User: The target is an ankyrin repeat-containing protein from Moumouvirus.
Target sequence: MINEYEFKKYLVDAIRIDNINSAIELIKKHKYYNVALDTSIKENYIMLVKYLIINKYCSIDDAIIISLENLQMEIFSYLKKFVTDLKPLLNVVILNNNADSIIQIMEKIQDPYNFFY
Starting nanobody, numbered sequentially along the chain: QVQLVESGGGLVQPGGSLRLSCAASGFTFSKYVMNWYRQVPGQGLEWVTSISIEGNSIYADSVKGRFTVSRDNPKSTVSLQMNSLKPEDTGVYYCMAENLVRPYDEHWGQGTQVTVSS

Predicted complex (target, then binder):
């Protein structure tokens, strides 16, 4: 049994060598689903995000919020197909972030192909 | 050669049912997430449902409670049971296989027409 810090470390290693089978085995064995979701989104590893969401291990709402807060627009674009109304989630993002971050997030929502500047 | 072949489409009256099937060959079916998409006239491609390699399924809000996806790994098939059909369900239905091990490894079927009309 490994703790969340060790789990995250091994999961990041698996993601960075693109070994999704090892990543999935780590998740199945240790079941730190929320750590796995946060890590996968921050590492921009959409295939593992898909795994977690399709198998119902993680909240779609949480995944959308994390994606927006980390400017992961490819992942956000995938996730938004599962929800009918984004307003409550955008409200959560607005309430929990500073003005500079909110401006950046809202600019990316309107122009998702502008990843720099 | 990778192949996905949809079948079971047709003309049905509102409130009716259809069962679509997608036969797969040329790849290890049990390692692929299977999806149904539809092309509705005048609208873009719309995701309908996904079923994981472990058999867990998720549905678009517009079809929840009416559609059921299932897979048969020994037969390399995915099926879509469509009940209580509405005119807005009219479209070309595509199955799509995606591999979680290889990013952007997607395979698409040719589609089957579903028409819901009086």
Both the structures and the effects discussed here are computed, with each predicted complex scored at its binding interface; nothing has been measured. To begin, what happens with threonine in place of Ser52, in the second CDR loop, together with arginine in place of Leu100, in the third?

Advisor: The starting nanobody has no confidently predicted pose, so neither old residue can be assigned a contact. The pair is predicted to be deleterious, and the start remains the running best. The mutant has no reliable pose either, so the contacts don't explain the result, and the two substitutions can't be separated.

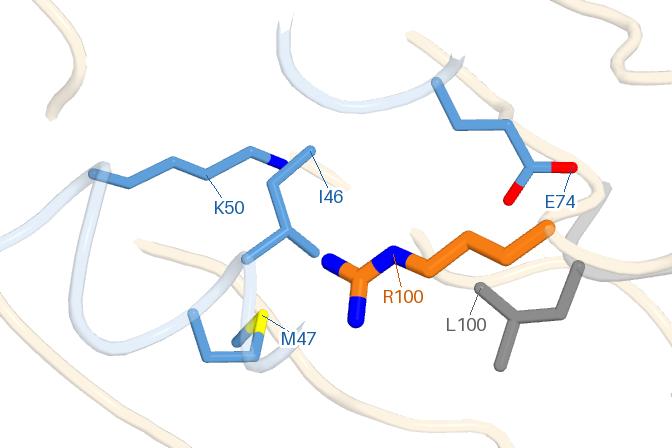
Arginine in place of Leu100, with the old side chain gray, the new one orange and the target's Ile46, Met47, Lys50 and Glu74 blue; the old binder is laid onto the new pose. The close-ups each come from a single predicted structure, whose polar contacts are dashed; the description keeps to bonds found in a majority of the models.

User: What about asparagine in place of Leu100, on its own?

Advisor: Again there is no trustworthy contact to describe for Leu100. Predicted affinity decreases, and the start is kept. Asparagine gives no confident pose. One tentative reading is that a polar side chain serves less well here than a greasy one.

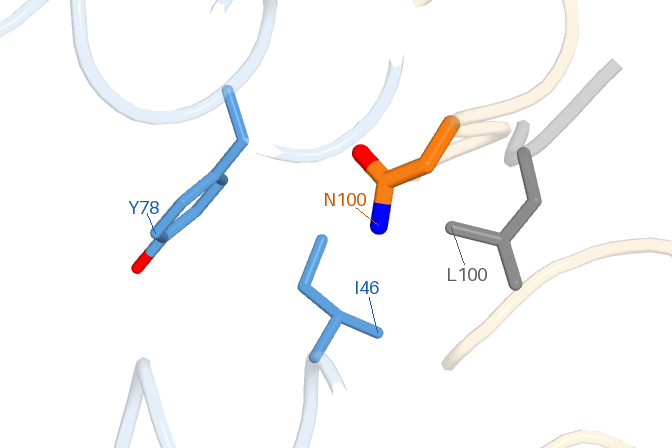
Asparagine in place of Leu100, near the target's Ile46 and Tyr78, with the old binder laid onto the new pose.

User: Next, serine in place of Asn56, in the second CDR loop.

Advisor: Asn56 also starts without a dependable contact. This substitution is predicted to be beneficial, so Ser56 is carried forward. A confident pose now appears: the Ser56 side chain hydrogen-bonds to the backbone of the target's Ile54 and rests against its Asn55. Serine is small as well as polar, which may let it fit closely there.

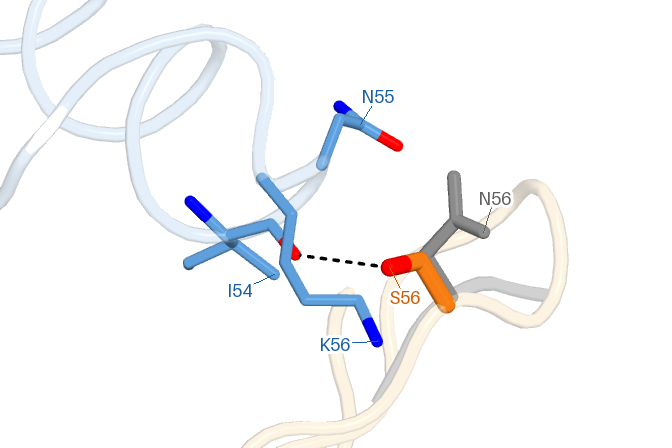
Serine in place of Asn56, with the target's Ile54, Asn55 and Lys56.

User: With Ser56 in place, how does tyrosine in place of Val101 do, in the third CDR loop?

Advisor: Val101 lies against the target's Ile20. Predicted affinity increases, and Tyr101 joins the running best. Tyrosine keeps the Ile20 contact, probably with more surface, being larger and aromatic. Nearby, the binder's Glu98 now meets the target's Lys50 and its Tyr104 meets Glu74, while Leu100 loses its contact with Lys50.

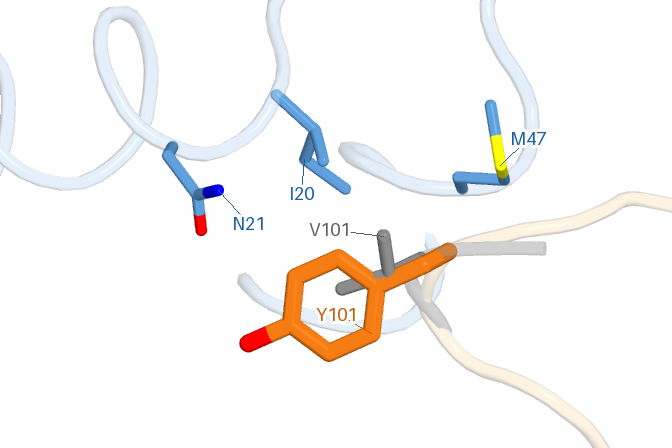
Tyrosine in place of Val101, with the target's Ile20, Asn21 and Met47.

User: Now two together: arginine in place of Tyr101 and asparagine in place of Tyr104.

Advisor: Tyr101 covers the target's Ile20, and Tyr104 both touches and hydrogen-bonds to its Glu74. The pair is predicted to be damaging, so both tyrosines stay. Arg101 does gain a hydrogen bond to the target's Asn21 and touches Ile24, but it sits near Lys28, where like charges should repel. Asn104 makes no steady contact, and Ser56 loses its bond to Ile54. The blame can't be divided between the two.

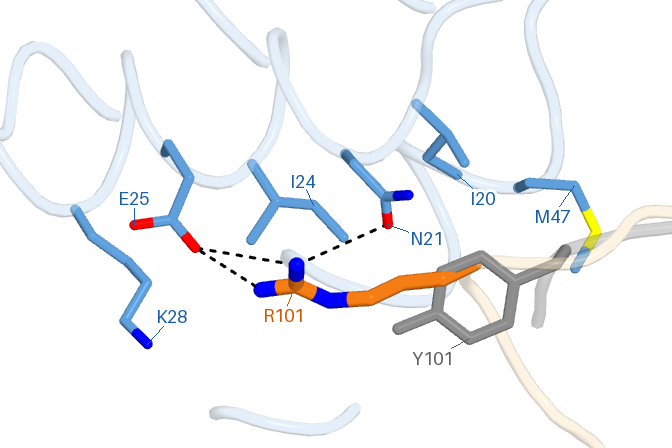
Arginine in place of Tyr101, with the target's Ile20, Asn21, Ile24, Glu25, Lys28 and Met47.

User: Tryptophan in place of Glu54, in the second CDR loop?

Advisor: Glu54 forms a salt bridge with the target's Lys28. The substitution is predicted to be strongly deleterious, and Glu54 is retained. The mutant has no confident pose. Tryptophan carries no charge, so it can't replace that salt bridge, which is the likeliest reason for the drop.

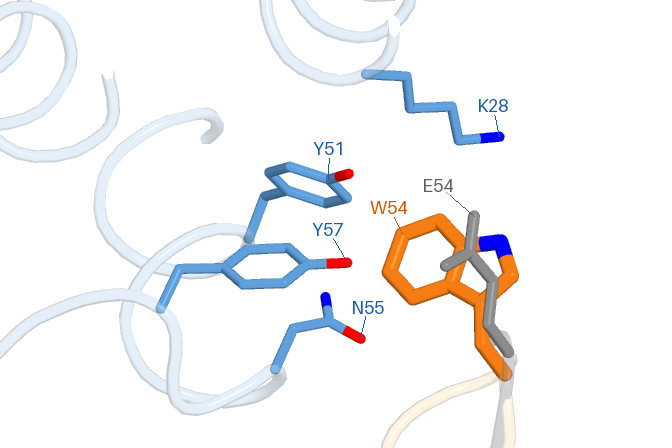
Tryptophan in place of Glu54, with the target's Lys28, Tyr51, Asn55 and Tyr57.

User: And arginine in place of Ser56?

Advisor: Ser56 holds the backbone of the target's Ile54 and touches Asn55. Predicted affinity decreases; the serine stays. Arg56 still lies on Asn55 and adds Tyr57, but the hydrogen bond to Ile54 is gone. Several neighbors shift too, with Glu98 leaving Lys50 and Pro103 leaving Met47. The long, charged side chain probably can't settle where the small serine does.

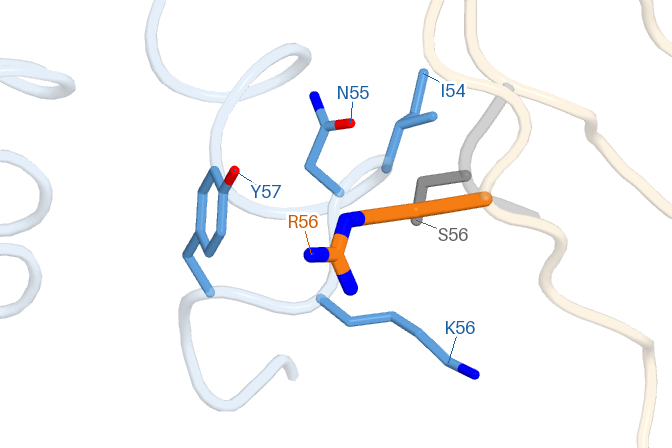
Arginine in place of Ser56, with the target's Ile54, Asn55, Lys56 and Tyr57.

User: Try valine in place of Ile58, in the second CDR loop, along with phenylalanine in place of Pro103, in the third.

Advisor: Ile58 nestles against the target's Ile54, Lys56 and Phe82, and Pro103 touches Met47. Together the substitutions are predicted to be severely damaging, and neither is kept. No confident pose remains. Valine is smaller than isoleucine and may fill that greasy spot less well, but the share owed to each substitution is unknown.

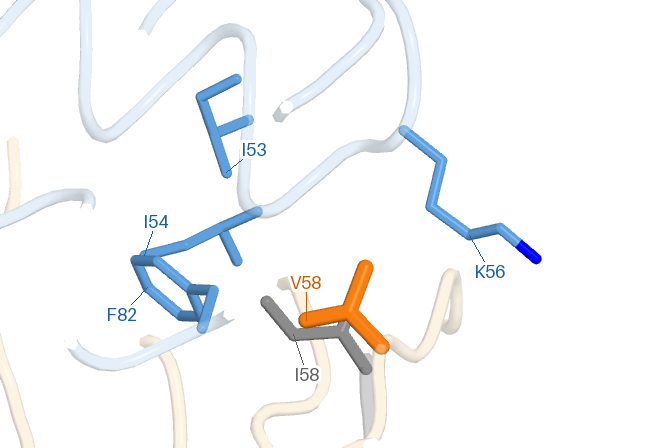
Valine in place of Ile58, with the target's Ile53, Ile54, Lys56 and Phe82.

User: Then aspartate in place of Glu54, with histidine in place of Tyr101.

Advisor: At stake are the Glu54 salt bridge to the target's Lys28 and the Tyr101 contact with Ile20. Predicted affinity falls sharply, so the running best is unchanged. The whole pose shifts. Asp54 ends up close to the target's Asp18, a like charge, and His101 only grazes Glu74. Aspartate keeps the negative charge but is shorter, which may cost it Lys28; the histidine could be equally responsible.

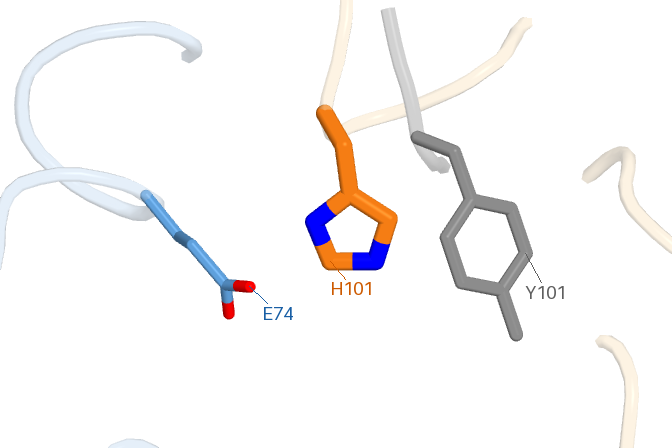
Histidine in place of Tyr101, near the target's Glu74, with the old binder laid onto the new pose.

User: Phenylalanine in place of Tyr101, plus glutamate in place of Pro103?

Advisor: Tyr101 sits on the target's Ile20 and Pro103 on Met47. This pair is predicted to be advantageous, and both Phe101 and Glu103 are carried forward. Phe101 touches Ile20 and Asn21, and its fully nonpolar ring plausibly suits the isoleucine. Glu103 reaches Ile46 but lies near Glu74, a like charge, so its contacts don't show why it would help. The gain belongs to the pair.

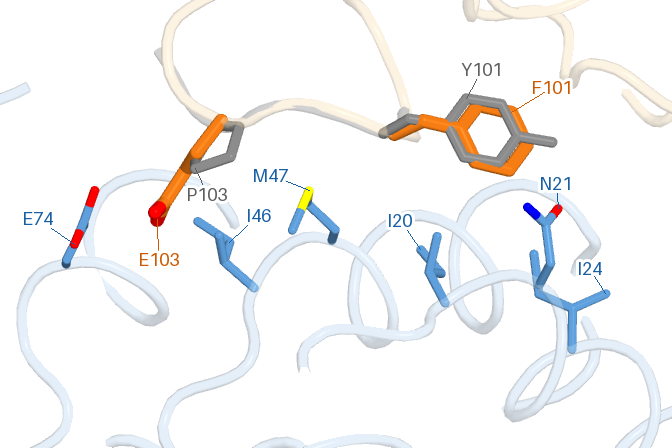
Phenylalanine in place of Tyr101 and glutamate in place of Pro103, with the target's Ile20, Asn21, Ile24, Ile46, Met47 and Glu74.

User: What does asparagine in place of Ser57 do, in the second CDR loop?

Advisor: Ser57 hydrogen-bonds to the target's Lys56 through its own backbone, not its side chain. The substitution is predicted to be deleterious, and Ser57 stays. Asn57 keeps that backbone bond, yet around it Ser50, Ser56 and Ile58 all lose contacts with the target's Ile54. The bulkier side chain may disturb how the loop sits.

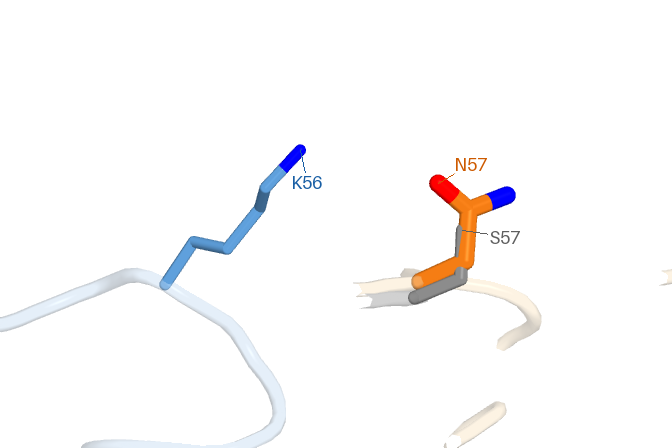
Asparagine in place of Ser57, with the target's Lys56.

User: Phenylalanine in place of Tyr104, in the third CDR loop?

Advisor: Tyr104 touches and hydrogen-bonds to the target's Glu74. Predicted affinity decreases, and the tyrosine is kept. Phe104 has no steady contact with the target. The two side chains differ only by tyrosine's hydroxyl, so the lost hydrogen bond is a natural explanation.

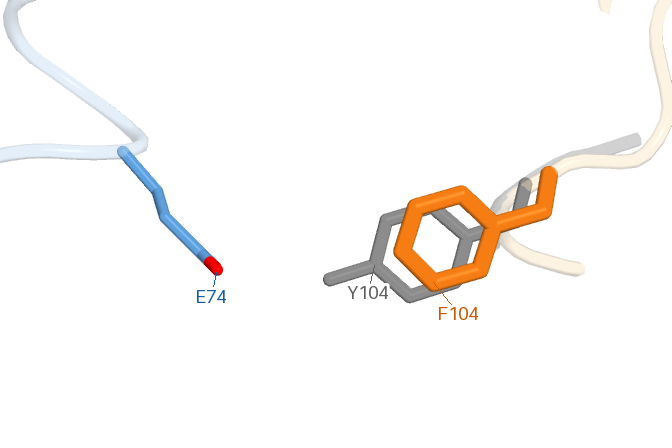
Phenylalanine in place of Tyr104, with the target's Glu74.

User: Lysine in place of Leu100?

Advisor: In the running best, Leu100 rests on the target's Ile20 and Tyr51. Lysine is predicted to be highly damaging here, so the leucine remains. The mutant has no confident pose. A charged side chain is probably a poor replacement for a greasy one at this spot, with the target's own Lys50 close by.

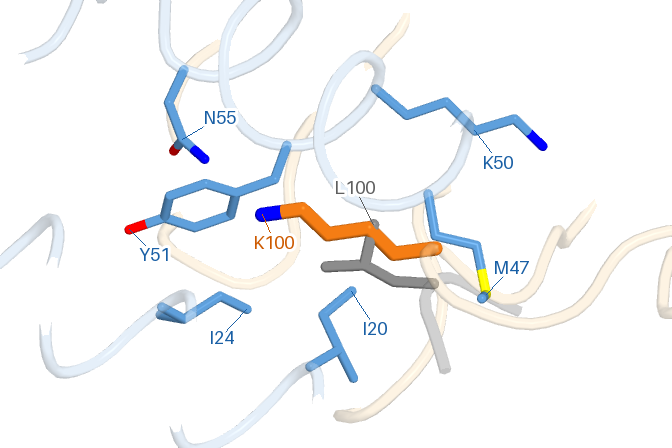
Lysine in place of Leu100, laid onto the earlier design's pose, with the target's Ile20, Ile24, Met47, Lys50, Tyr51 and Asn55.

User: Back to Ser57, this time with aspartate in its place.

Advisor: The residue's contact is still the backbone hydrogen bond to the target's Lys56. Predicted affinity decreases, and Ser57 stays. Asp57 keeps the bond and even adds a salt bridge to Lys56, while Ser50 loses touch with Ile54. The contacts don't really explain the drop; the added salt bridge evidently doesn't make up for whatever is lost.

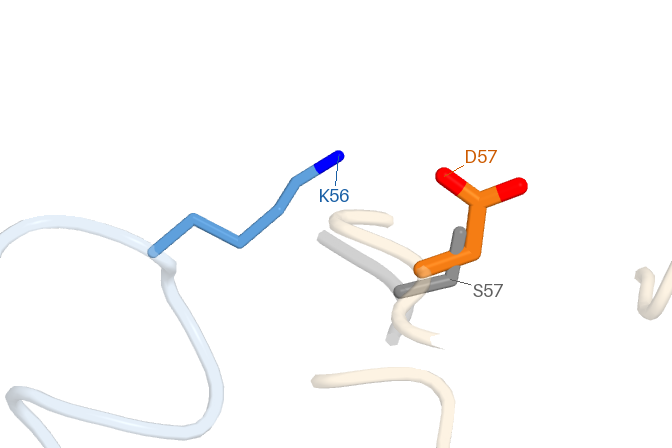
Aspartate in place of Ser57, with the target's Lys56.

User: Aspartate in place of Glu54 again, now with tyrosine in place of Glu103?

Advisor: Glu54 pairs with the target's Lys28; Glu103 lies on Ile46, close to Glu74. The combination is predicted to be strongly deleterious, and the running best stands. Asp54 barely reaches the target's Asn55, leaving Lys28 unpaired, probably because it is shorter. Tyr103 touches Met47, but the hydrogen bonds from Ser56 to Ile54 and from Tyr104 to Glu74 both vanish. Neither substitution can be blamed alone.

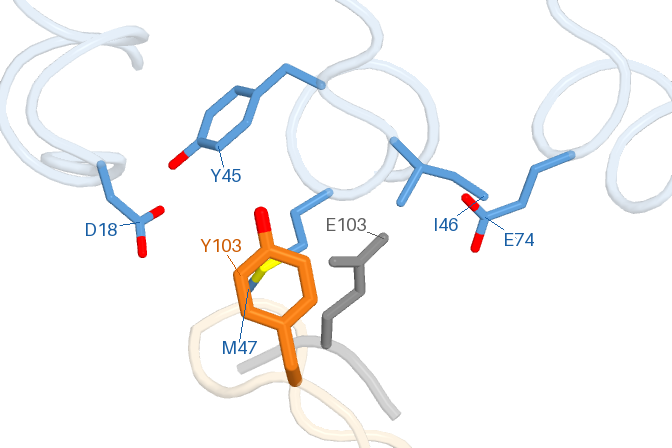
Tyrosine in place of Glu103, with the target's Asp18, Tyr45, Ile46, Met47 and Glu74.

User: Proline in place of Leu100, together with lysine in place of Tyr104?

Advisor: Leu100 covers the target's Ile20 and Tyr51, and Tyr104 bonds to Glu74. Predicted affinity drops steeply; both old residues stay. Pro100 only brushes Ile20 and Met47, and Lys104 finds no steady partner, despite the opposite charge on Glu74. The loss of both anchors may explain the result, though not which matters more.

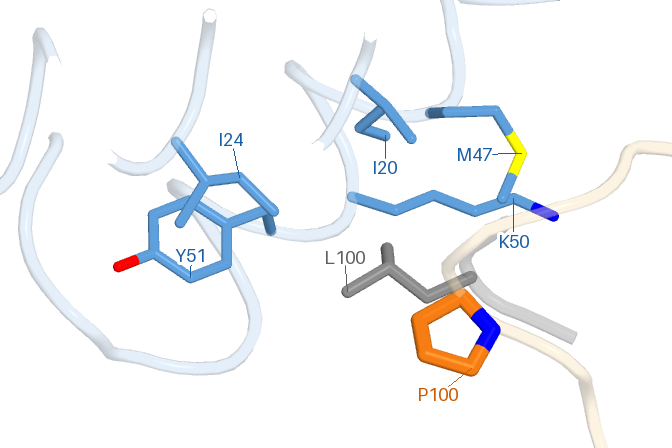
Proline in place of Leu100, with the target's Ile20, Ile24, Met47, Lys50 and Tyr51.

User: Arginine in place of Ser50, in the second CDR loop?

Advisor: Ser50 touches the target's Ile54. The substitution is predicted to be severely deleterious, and Ser50 is retained. No confident pose survives. Arginine is far larger and charged, so it probably doesn't fit where a small serine meets an isoleucine.

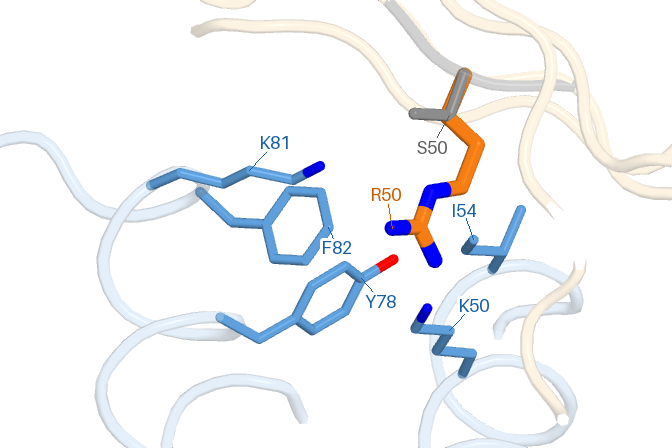
Arginine in place of Ser50, laid onto the earlier design's pose, with the target's Lys50, Ile54, Tyr78, Lys81 and Phe82.

User: Tyrosine in place of Ile58?

Advisor: Ile58 is in contact with the target's Ile54, Lys56 and Phe82. Predicted affinity decreases markedly, so the isoleucine stays. Tyr58 actually touches more of the target, adding Ile53 and Ile60 and a hydrogen bond to the backbone of Ile53. Elsewhere, though, Glu54 loses its salt bridge to Lys28 and Ser56 its bond to Ile54. The larger side chain likely pushes the loop out of its better arrangement.

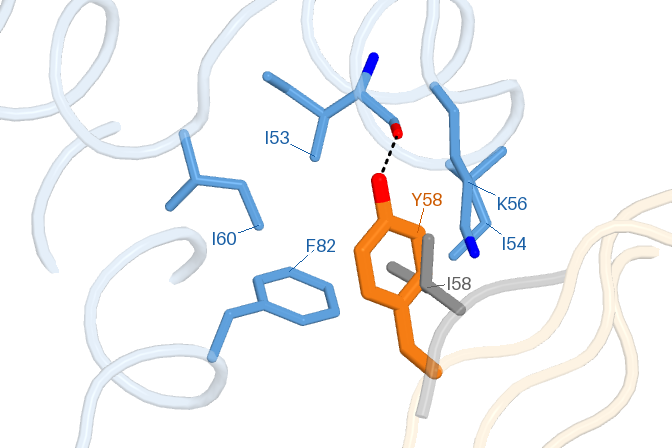
Tyrosine in place of Ile58, with the target's Ile53, Ile54, Lys56, Ile60 and Phe82.

User: And alanine in place of Leu100?

Advisor: Leu100 still rests on the target's Ile20 and Tyr51. Alanine is predicted to be beneficial, and Ala100 enters the running best. Yet it barely meets Ile20 and Met47, and Ser50 loses its contact with Ile54. The contacts don't account for the gain; perhaps a small, nonpolar residue simply crowds this spot less.

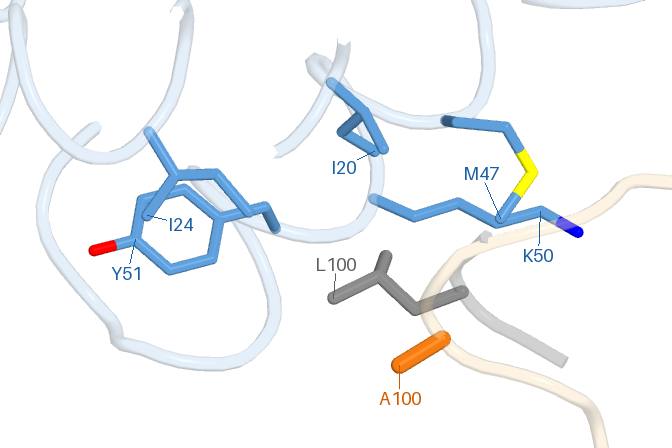
Alanine in place of Leu100, with the target's Ile20, Ile24, Met47, Lys50 and Tyr51.

User: Which design finishes as the overall best, and what does this target want from a binder?

Advisor: It is the last mutant, carrying Ser56, Ala100, Phe101 and Glu103. Its predicted affinity is far above the start's, and its modelled interface is confident.
Final design: QVQLVESGGGLVQPGGSLRLSCAASGFTFSKYVMNWYRQVPGQGLEWVTSISIEGSSIYADSVKGRFTVSRDNPKSTVSLQMNSLKPEDTGVYYCMAENAFREYDEHWGQGTQVTVSS

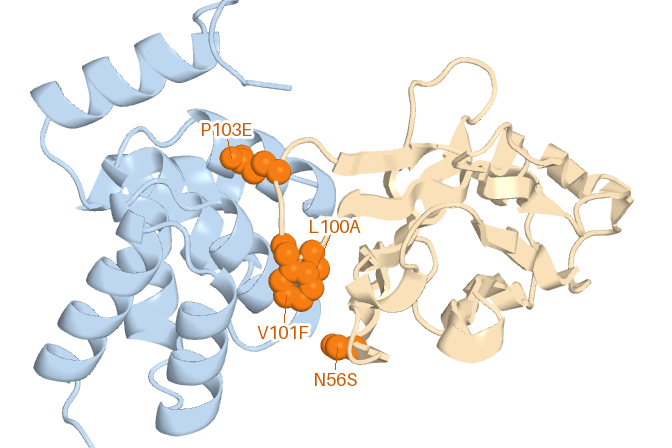
The whole final complex, with the target pale blue, the binder pale orange and the side chains that differ from the start shown as orange spheres.

User: So what should a designer take from it?

Advisor: The predictions favor a second CDR loop that grips the stretch of the target around Ile54 to Lys56. Position 58 wants isoleucine: tyrosine fares much worse, as does valine, though valine was tested only alongside another substitution. Position 56 wants a small polar side chain, with serine preferred over asparagine and arginine. Serine is also favored at 57, even though its contact comes from the backbone, and arginine is best avoided at 50. Position 54 wants glutamate to pair with the target's Lys28; tryptophan is strongly disfavored, and aspartate does badly in both pairs that include it.

In the third CDR loop, position 101 favors an aromatic side chain against the target's Ile20. Tyrosine is predicted to beat valine, and phenylalanine does well together with Glu103, while arginine and histidine appear only in losing pairs. Position 100 favors small and nonpolar: alanine is preferred over leucine, and lysine and asparagine are disfavored. Tyrosine is the better choice at 104, since phenylalanine alone lowers predicted affinity. Glu103 is less certain, because its benefit was never separated from that of Phe101 and it sits near the target's Glu74.

The broader caution is that an added contact is not always a gain. Tyr58 and Asp57 both pick up new interactions and are still predicted to bind less well.